The target was nitrogen regulatory protein P-II from Pseudomonadota, a signalling protein that helps bacteria regulate nitrogen metabolism. The site, contacted here by a nanobody (VHH), combined a helical surface with a neighboring strand.

Target sequence: MTTPATKISIVAERFLLPQIERVLEAERVSGYSIFPGGGKGAHGIHPVDGASLVREFSIVKLEAVILDRPAAERIAEALARESFQRHSGIVWLESVEVVRAEKF

Starting nanobody: QVQLQESGGGLEQPGGSLRLSCATSGVTSRIYEIGWYRQAPGKQRELVATFIGERSTEYADFVEGRFTISRDNAKNTVYLQMNGLRPEDTAVYYCHALIDDPRTGSAKSYWGQGTQVTVSS

Co-folded model of the target and the binder:
Amino acid sequence: MTTPATKISIVAERFLLPQIERVLEAERVSGYSIFPGGGKGAHGIHPVDGASLVREFSIVKLEAVILDRPAAERIAEALARESFQRHSGIVWLESVEVVRAEKF
Amino acid sequence: QVQLQESGGGLEQPGGSLRLSCATSGVTSRIYEIGWYRQAPGKQRELVATFIGERSTEYADFVEGRFTISRDNAKNTVYLQMNGLRPEDTAVYYCHALIDDPRTGSAKSYWGQGTQVTVSS
Repeated sequence: MTTPATKISIVAERFLLPQIERVLEAERVSGYSIFPGGGKGAHGIHPVDGASLVREFSIVKLEAVILDRPAAERIAEALARESFQRHSGIVWLESVEVVRAEKF
Repeated sequence: QVQLQESGGGLEQPGGSLRLSCATSGVTSRIYEIGWYRQAPGKQRELVATFIGERSTEYADFVEGRFTISRDNAKNTVYLQMNGLRPEDTAVYYCHALIDDPRTGSAKSYWGQGTQVTVSS
């Protein structure tokens, strides 16, 4: 038996993690997964002065399965408005089916 | 159960120094990242400094070389040495870790309760 749901996926600079978590938790989404995206782009990128340096290790991906599609849409809009206006980030939604819906 | 406990905050004068400590306990999986965030009243929580993996570090631009993150794996403790303190460094400083969760195949975010740093104006 499967249940329709929405998967929200978020890729963003890691320093945005607290803001992203706050938006998710405001919609009562506590069952999200975090995939650190650091480590791959550090080769050949070294600080050469005291100025701000963009580091490829600053990326995370978050995923959550949300039964309430309108809540997922509100989260995506809030992230785009609040977090991604000044910083790199992307959020998308996918229709999915889940087997153990009571966990969400 | 994973716990992060901060200590070492306090009141300091501009130009002064503090050393924050974050003791970790209950960690049974790989730590992907561990470090420090801060939150001033009315502001969003922001990165200060963190270890990424085994050998990489990242510092926020506002640190400007004044703070140094370090760790003592034998004591399961991460430190933030804060020098050249300014009134704008006044905030609650939080220890944060991303720790592998083998049940889900992803990482989980853990936060300490925070330690207050106050720099007089």

None of these binders was made or tested, so all structures and binding effects are predictions. Numbering is sequential along each chain and follows no antibody scheme.

In the starting model, the nanobody's framework met target F15, P18, Q19 and E21, while CDR3 lay along target S33 to P36. Binder E33 and E58 formed salt bridges with target R14. Each candidate carried one swap in the binder and was compared with the running best, initially the starting nanobody.

## Candidate 1: S106L

S106L put leucine in place of a CDR3 serine that rested against target S33 and F35. The swap was computed to be unfavorable and was dropped. No reliable binding pose emerged, possibly because the branched side chain crowded the target strand.

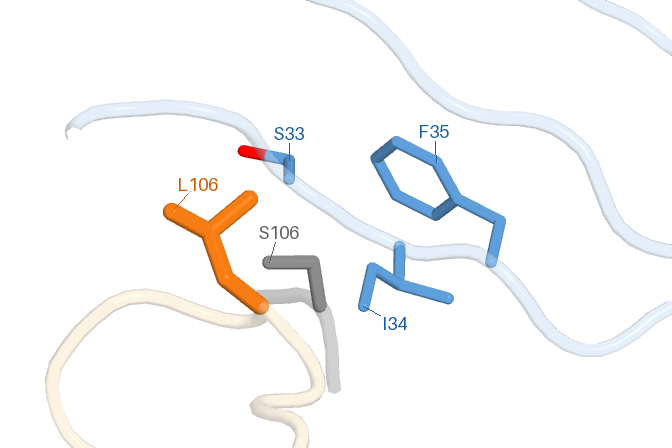
S106L, laid onto the earlier design's pose, is shown with the old side chain gray, the new one orange and target S33, I34 and F35 blue. In every panel, a dashed line is a polar contact in that particular model; the text follows the consensus of the predictions, so the two can differ.

## Candidate 2: Y32K

Y32K exchanged a CDR1 tyrosine touching target P36 for a flexible, positive lysine. Predicted binding was about the same, so tyrosine stayed. Lysine also touched target P36, suggesting that its hydrocarbon stem could substitute for the ring. The pose shifted, however, and binder E58 lost its salt bridge with target R14.

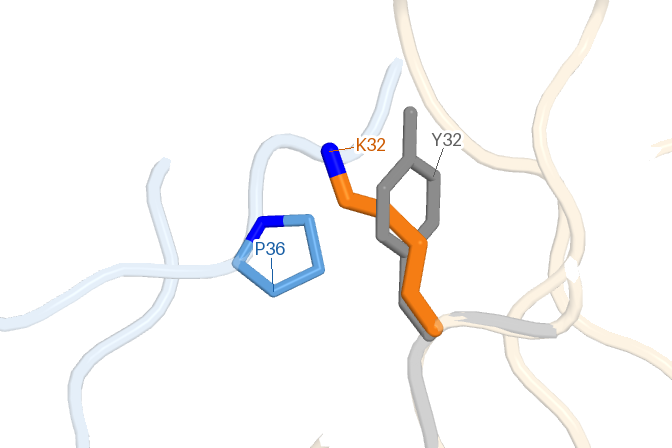
Y32K is shown beside target P36.

## Candidate 3: T104S

T104S removed a methyl group from a CDR3 residue with no steady target contact. The modelled interface was essentially unaffected, and threonine remained. Serine made no lasting contact either, which probably explained the indifference.

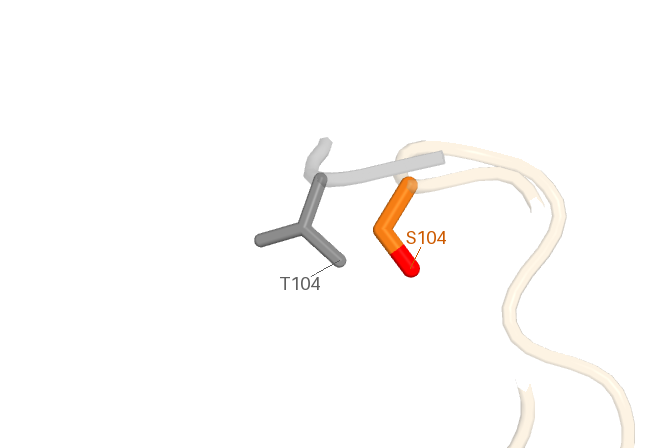
T104S is shown with no target residue close enough to draw.

## Candidate 4: S106R

S106R replaced the serine beside target S33 and F35 with a long, charged arginine. It was predicted to weaken binding and was discarded. As with leucine, the binder could not be placed confidently, which pointed to size as a shared problem.

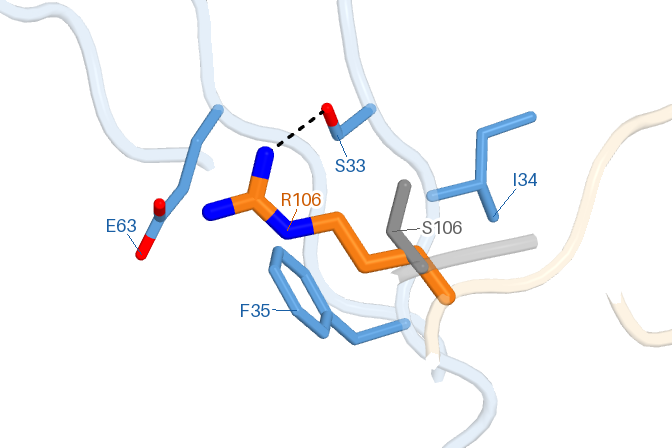
S106R is shown with target S33, I34, F35 and E63.

## Candidate 5: E33R

E33R reversed the charge of the CDR1 glutamate that lay against target R14 and formed a salt bridge with it. This was predicted to impair binding, and the running best stood. Repulsion between arginines or added bulk could have been responsible, but there was no dependable pose to inspect.

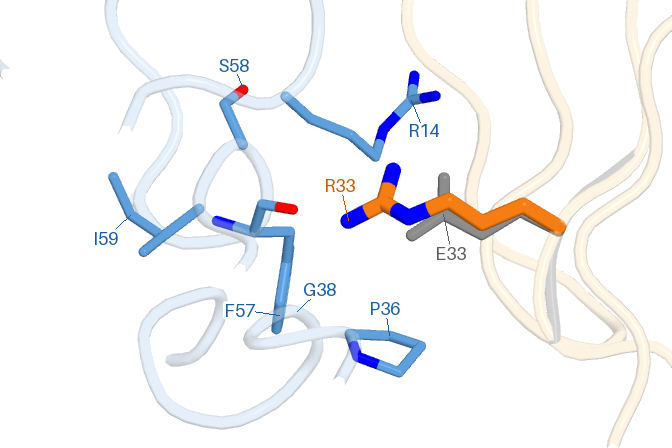
E33R, laid onto the earlier design's pose, is shown with target residues including R14, P36 and F57.

## Candidate 6: S56R

S56R lengthened a CDR2 residue that had no consistent target contact. The swap was computed to be roughly neutral and was not kept. Arginine hydrogen-bonded to target H46 and touched both it and target F57, while binder L98 reached target L17. The cost of immobilizing a flexible side chain may have offset these additions.

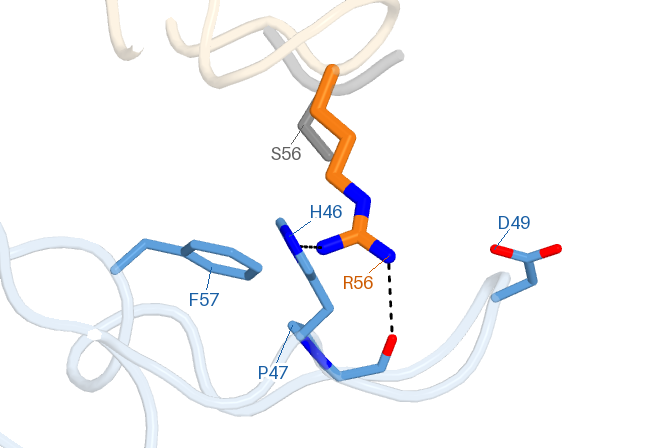
S56R is shown with target H46, P47, D49 and F57, with the old binder laid onto the new pose.

## Candidate 7: E33Q

E33Q removed the charge from the glutamate paired with target R14 while preserving its size. Predicted binding hardly changed, leaving the running best in place. Glutamine still lay against target R14, with a hydrogen bond replacing the salt bridge. The negative charge therefore seemed to offer little net benefit.

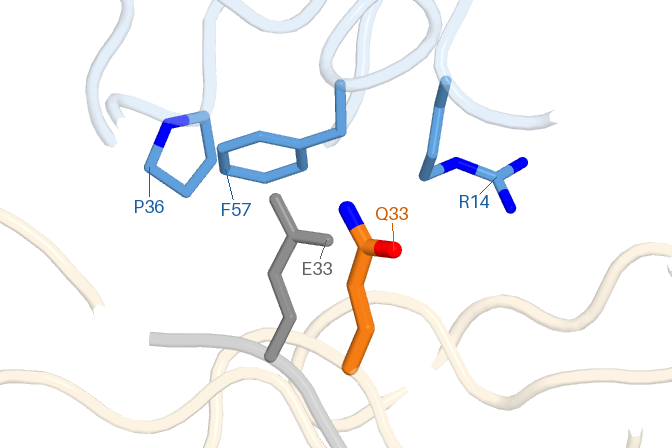
E33Q is shown with target R14, P36 and F57.

## Candidate 8: S106H

S106H introduced a polar ring where serine met target S33 and F35. The modelled interface deteriorated, and the swap was rejected. Again no pose was trustworthy. Hydrophobic, charged and aromatic replacements had now fared alike, suggesting limited room here.

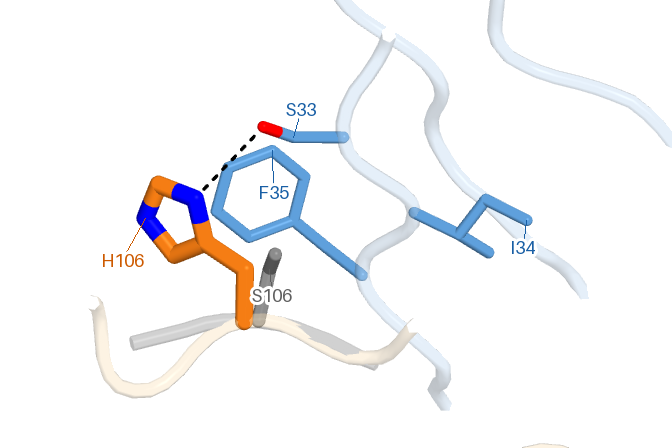
S106H is shown beside target S33, I34 and F35.

## Candidate 9: E33S

E33S replaced the glutamate bridging to target R14 with a short, neutral serine. It was predicted to strengthen binding greatly and became the running best. Serine only grazed target R14, so its own contacts did not explain the gain. Since removing the charge alone had done little, the likelier cause was smaller size, perhaps easing crowding around that arginine.

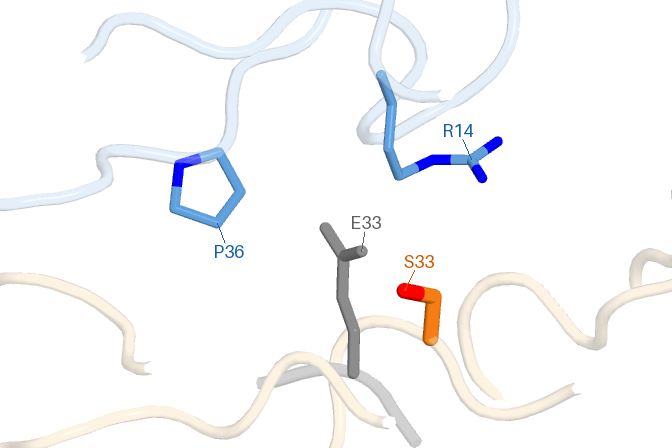
E33S is shown with target R14 and P36.

## Candidate 10: S56N

On the E33S background, S56N placed an amide at a CDR2 position still lacking steady target contact. Computed binding stayed about level, and serine was retained. Asparagine touched target V54, but the pose moved and binder I52 lost contact with target R14, possibly an even trade.

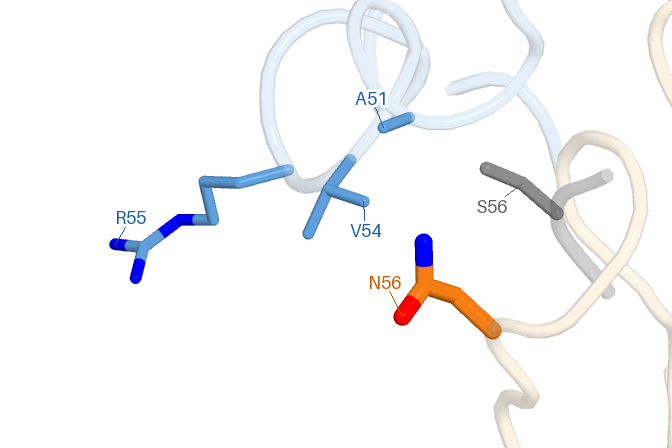
S56N is shown with target A51, V54 and R55.

## Candidate 11: A107M

A107M extended a CDR3 alanine that touched target I34 and P36 and shared a backbone hydrogen bond with the former. The swap was predicted to boost binding, making E33S+A107M the running best.

Methionine preserved those interactions and added target F35. Binder Y37 gained contact with target F15 and a hydrogen bond to the backbone of target R14, while binder L98 traded target P36 for R14. The flexible, nonpolar side chain probably covered the hydrophobic strand more fully without disturbing the backbone pairing.

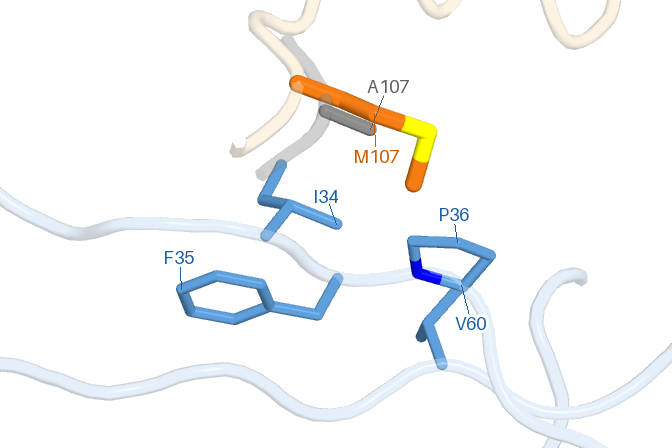
A107M is shown with target I34, F35, P36 and V60.

## Candidate 12: Y32K

Y32K again replaced the tyrosine touching target P36, now alongside E33S+A107M. The modelled interface improved, and Y32K+E33S+A107M became the running best.

Lysine reached both P36 and F57 on the target. Binder M107 also met target F57, and binder S56 met target L53, although binder Y37 lost its recent gains and binder L98 left target I34. The intervening swaps may have let lysine and methionine gather around target F57. A swap that was neutral in one background had thus become useful in another.

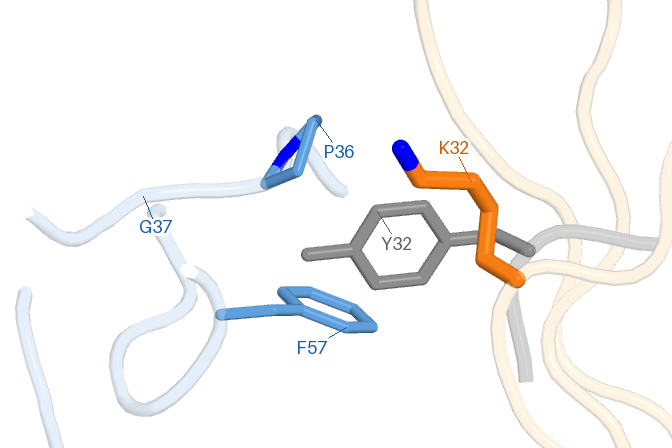
Y32K is shown with target P36, G37 and F57.

## Candidate 13: S33N

S33N enlarged the serine that only brushed target R14 and F57. It was predicted to diminish binding and was set aside. Asparagine settled against target R14, but binder S56, E58 and M107 lost their respective contacts with target L53, V54 and F57. Even modest extra bulk here appeared to disturb the surrounding fit.

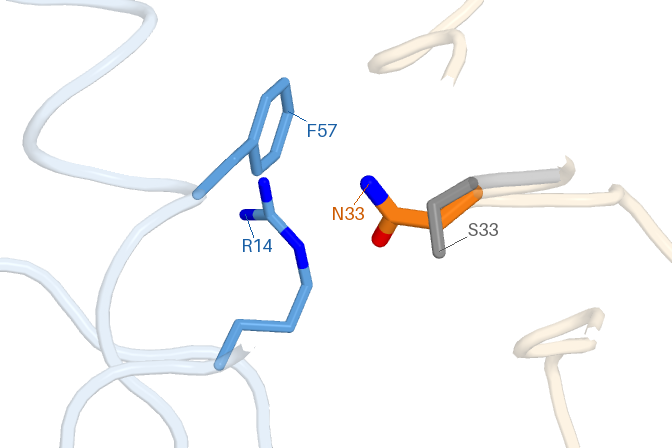
S33N is shown with target R14 and F57.

## Candidate 14: M107A

M107A restored alanine where methionine touched target I34, F35, P36 and F57. The reversal was computed to be strongly unfavorable, so methionine stayed.

Alanine kept only the backbone hydrogen bond to target I34 and contact with target P36. The pose shifted, separating binder K32, I52 and S56 from target F57, R14 and L53, respectively. New hydrogen bonds from binder S33 and Y37 to target R14 did not compensate, nor did binder L98 regaining target I34. Methionine probably supported packing well beyond its own position.

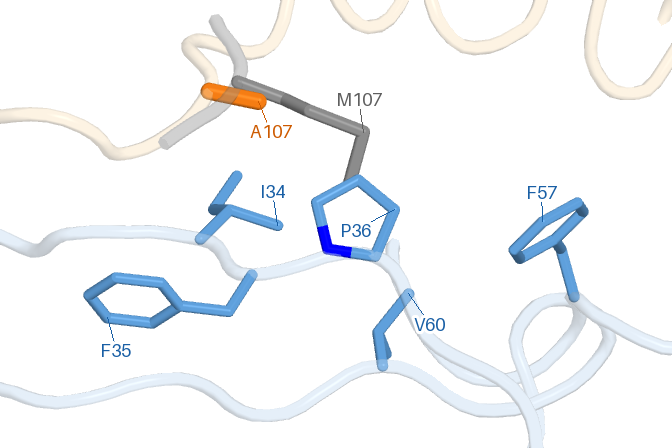
M107A is shown with target I34, F35, P36, F57 and V60.

## Candidate 15: S109T

S109T added a methyl group to the CDR3 serine hydrogen-bonded to target E21. It was predicted to weaken binding sharply and was not adopted. Threonine kept the bond and pressed against target E21, but binder R45 lost contact with target P18 and its backbone hydrogen bond to target Q19. Binder S56 also left target L53. The branch may have been too bulky for a close fit against the helix.

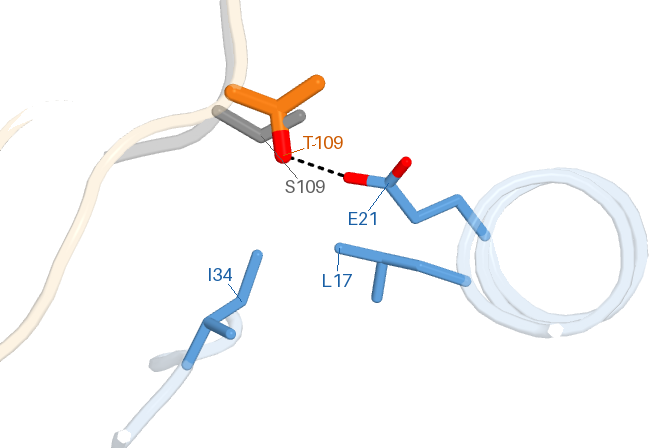
S109T is shown with target L17, E21 and I34.

## Candidate 16: S56W

S56W substituted tryptophan for the CDR2 serine that now touched target L53. The modelled interface deteriorated markedly, and the running best was unchanged. Tryptophan met target G50 and V54 in a shifted pose, and binder E58 lost target V54. Arginine and asparagine had been tolerated in earlier backgrounds, so the rigid ring, the closer fit in this background, or both may have been responsible.

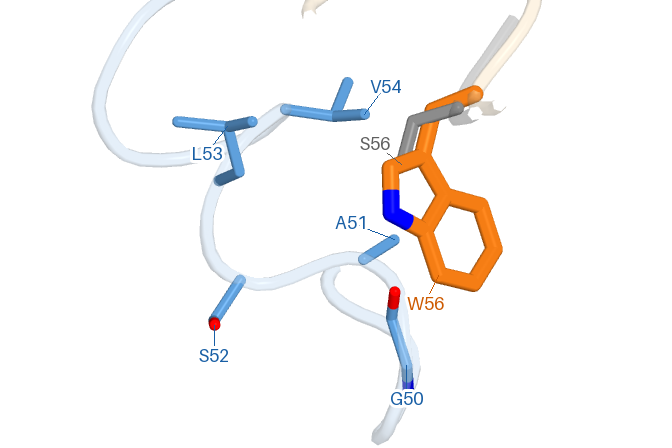
S56W is shown with target G50, A51, S52, L53 and V54.

## The final design and the target's preferences

The best design was Y32K+E33S+A107M. It was predicted to bind far better than the start, with moderate confidence in its modelled interface.

Final nanobody: QVQLQESGGGLEQPGGSLRLSCATSGVTSRIKSIGWYRQAPGKQRELVATFIGERSTEYADFVEGRFTISRDNAKNTVYLQMNGLRPEDTAVYYCHALIDDPRTGSMKSYWGQGTQVTVSS

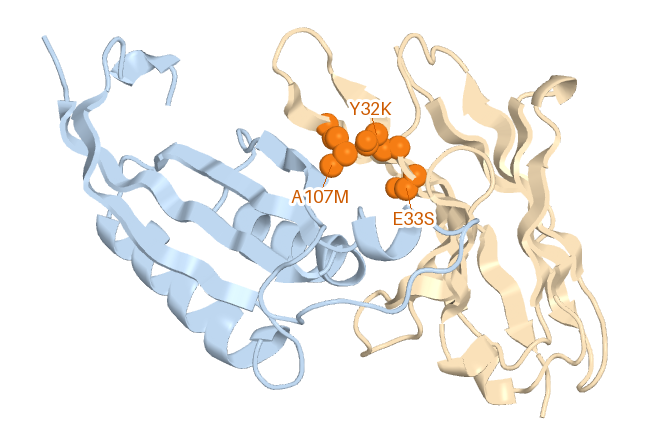
The final complex is shown with the target pale blue, the binder pale orange and the side chains of Y32K+E33S+A107M as orange spheres.

The predictions favored a binder that held the target's helical surface with framework Y37, Q44, R45, L47 and W111, offered hydrogen bonds from S109 and W111 to target E21, and paired E58 with target R14. Binder I52 and L98 supplied nonpolar packing around target R14 and F57. Along the target strand, they favored a long, hydrophobic methionine at binder position 107 with its backbone hydrogen bond intact. Position 33 did best as a small serine, and lysine at 32 helped once both were present.

The predictions argued against side chains larger than serine at binder positions 33 and 106, threonine at 109 and tryptophan at 56. Overall, they favored fuller packing over the target's hydrophobic strand and F57, with small residues wherever added bulk seemed to disturb the fit.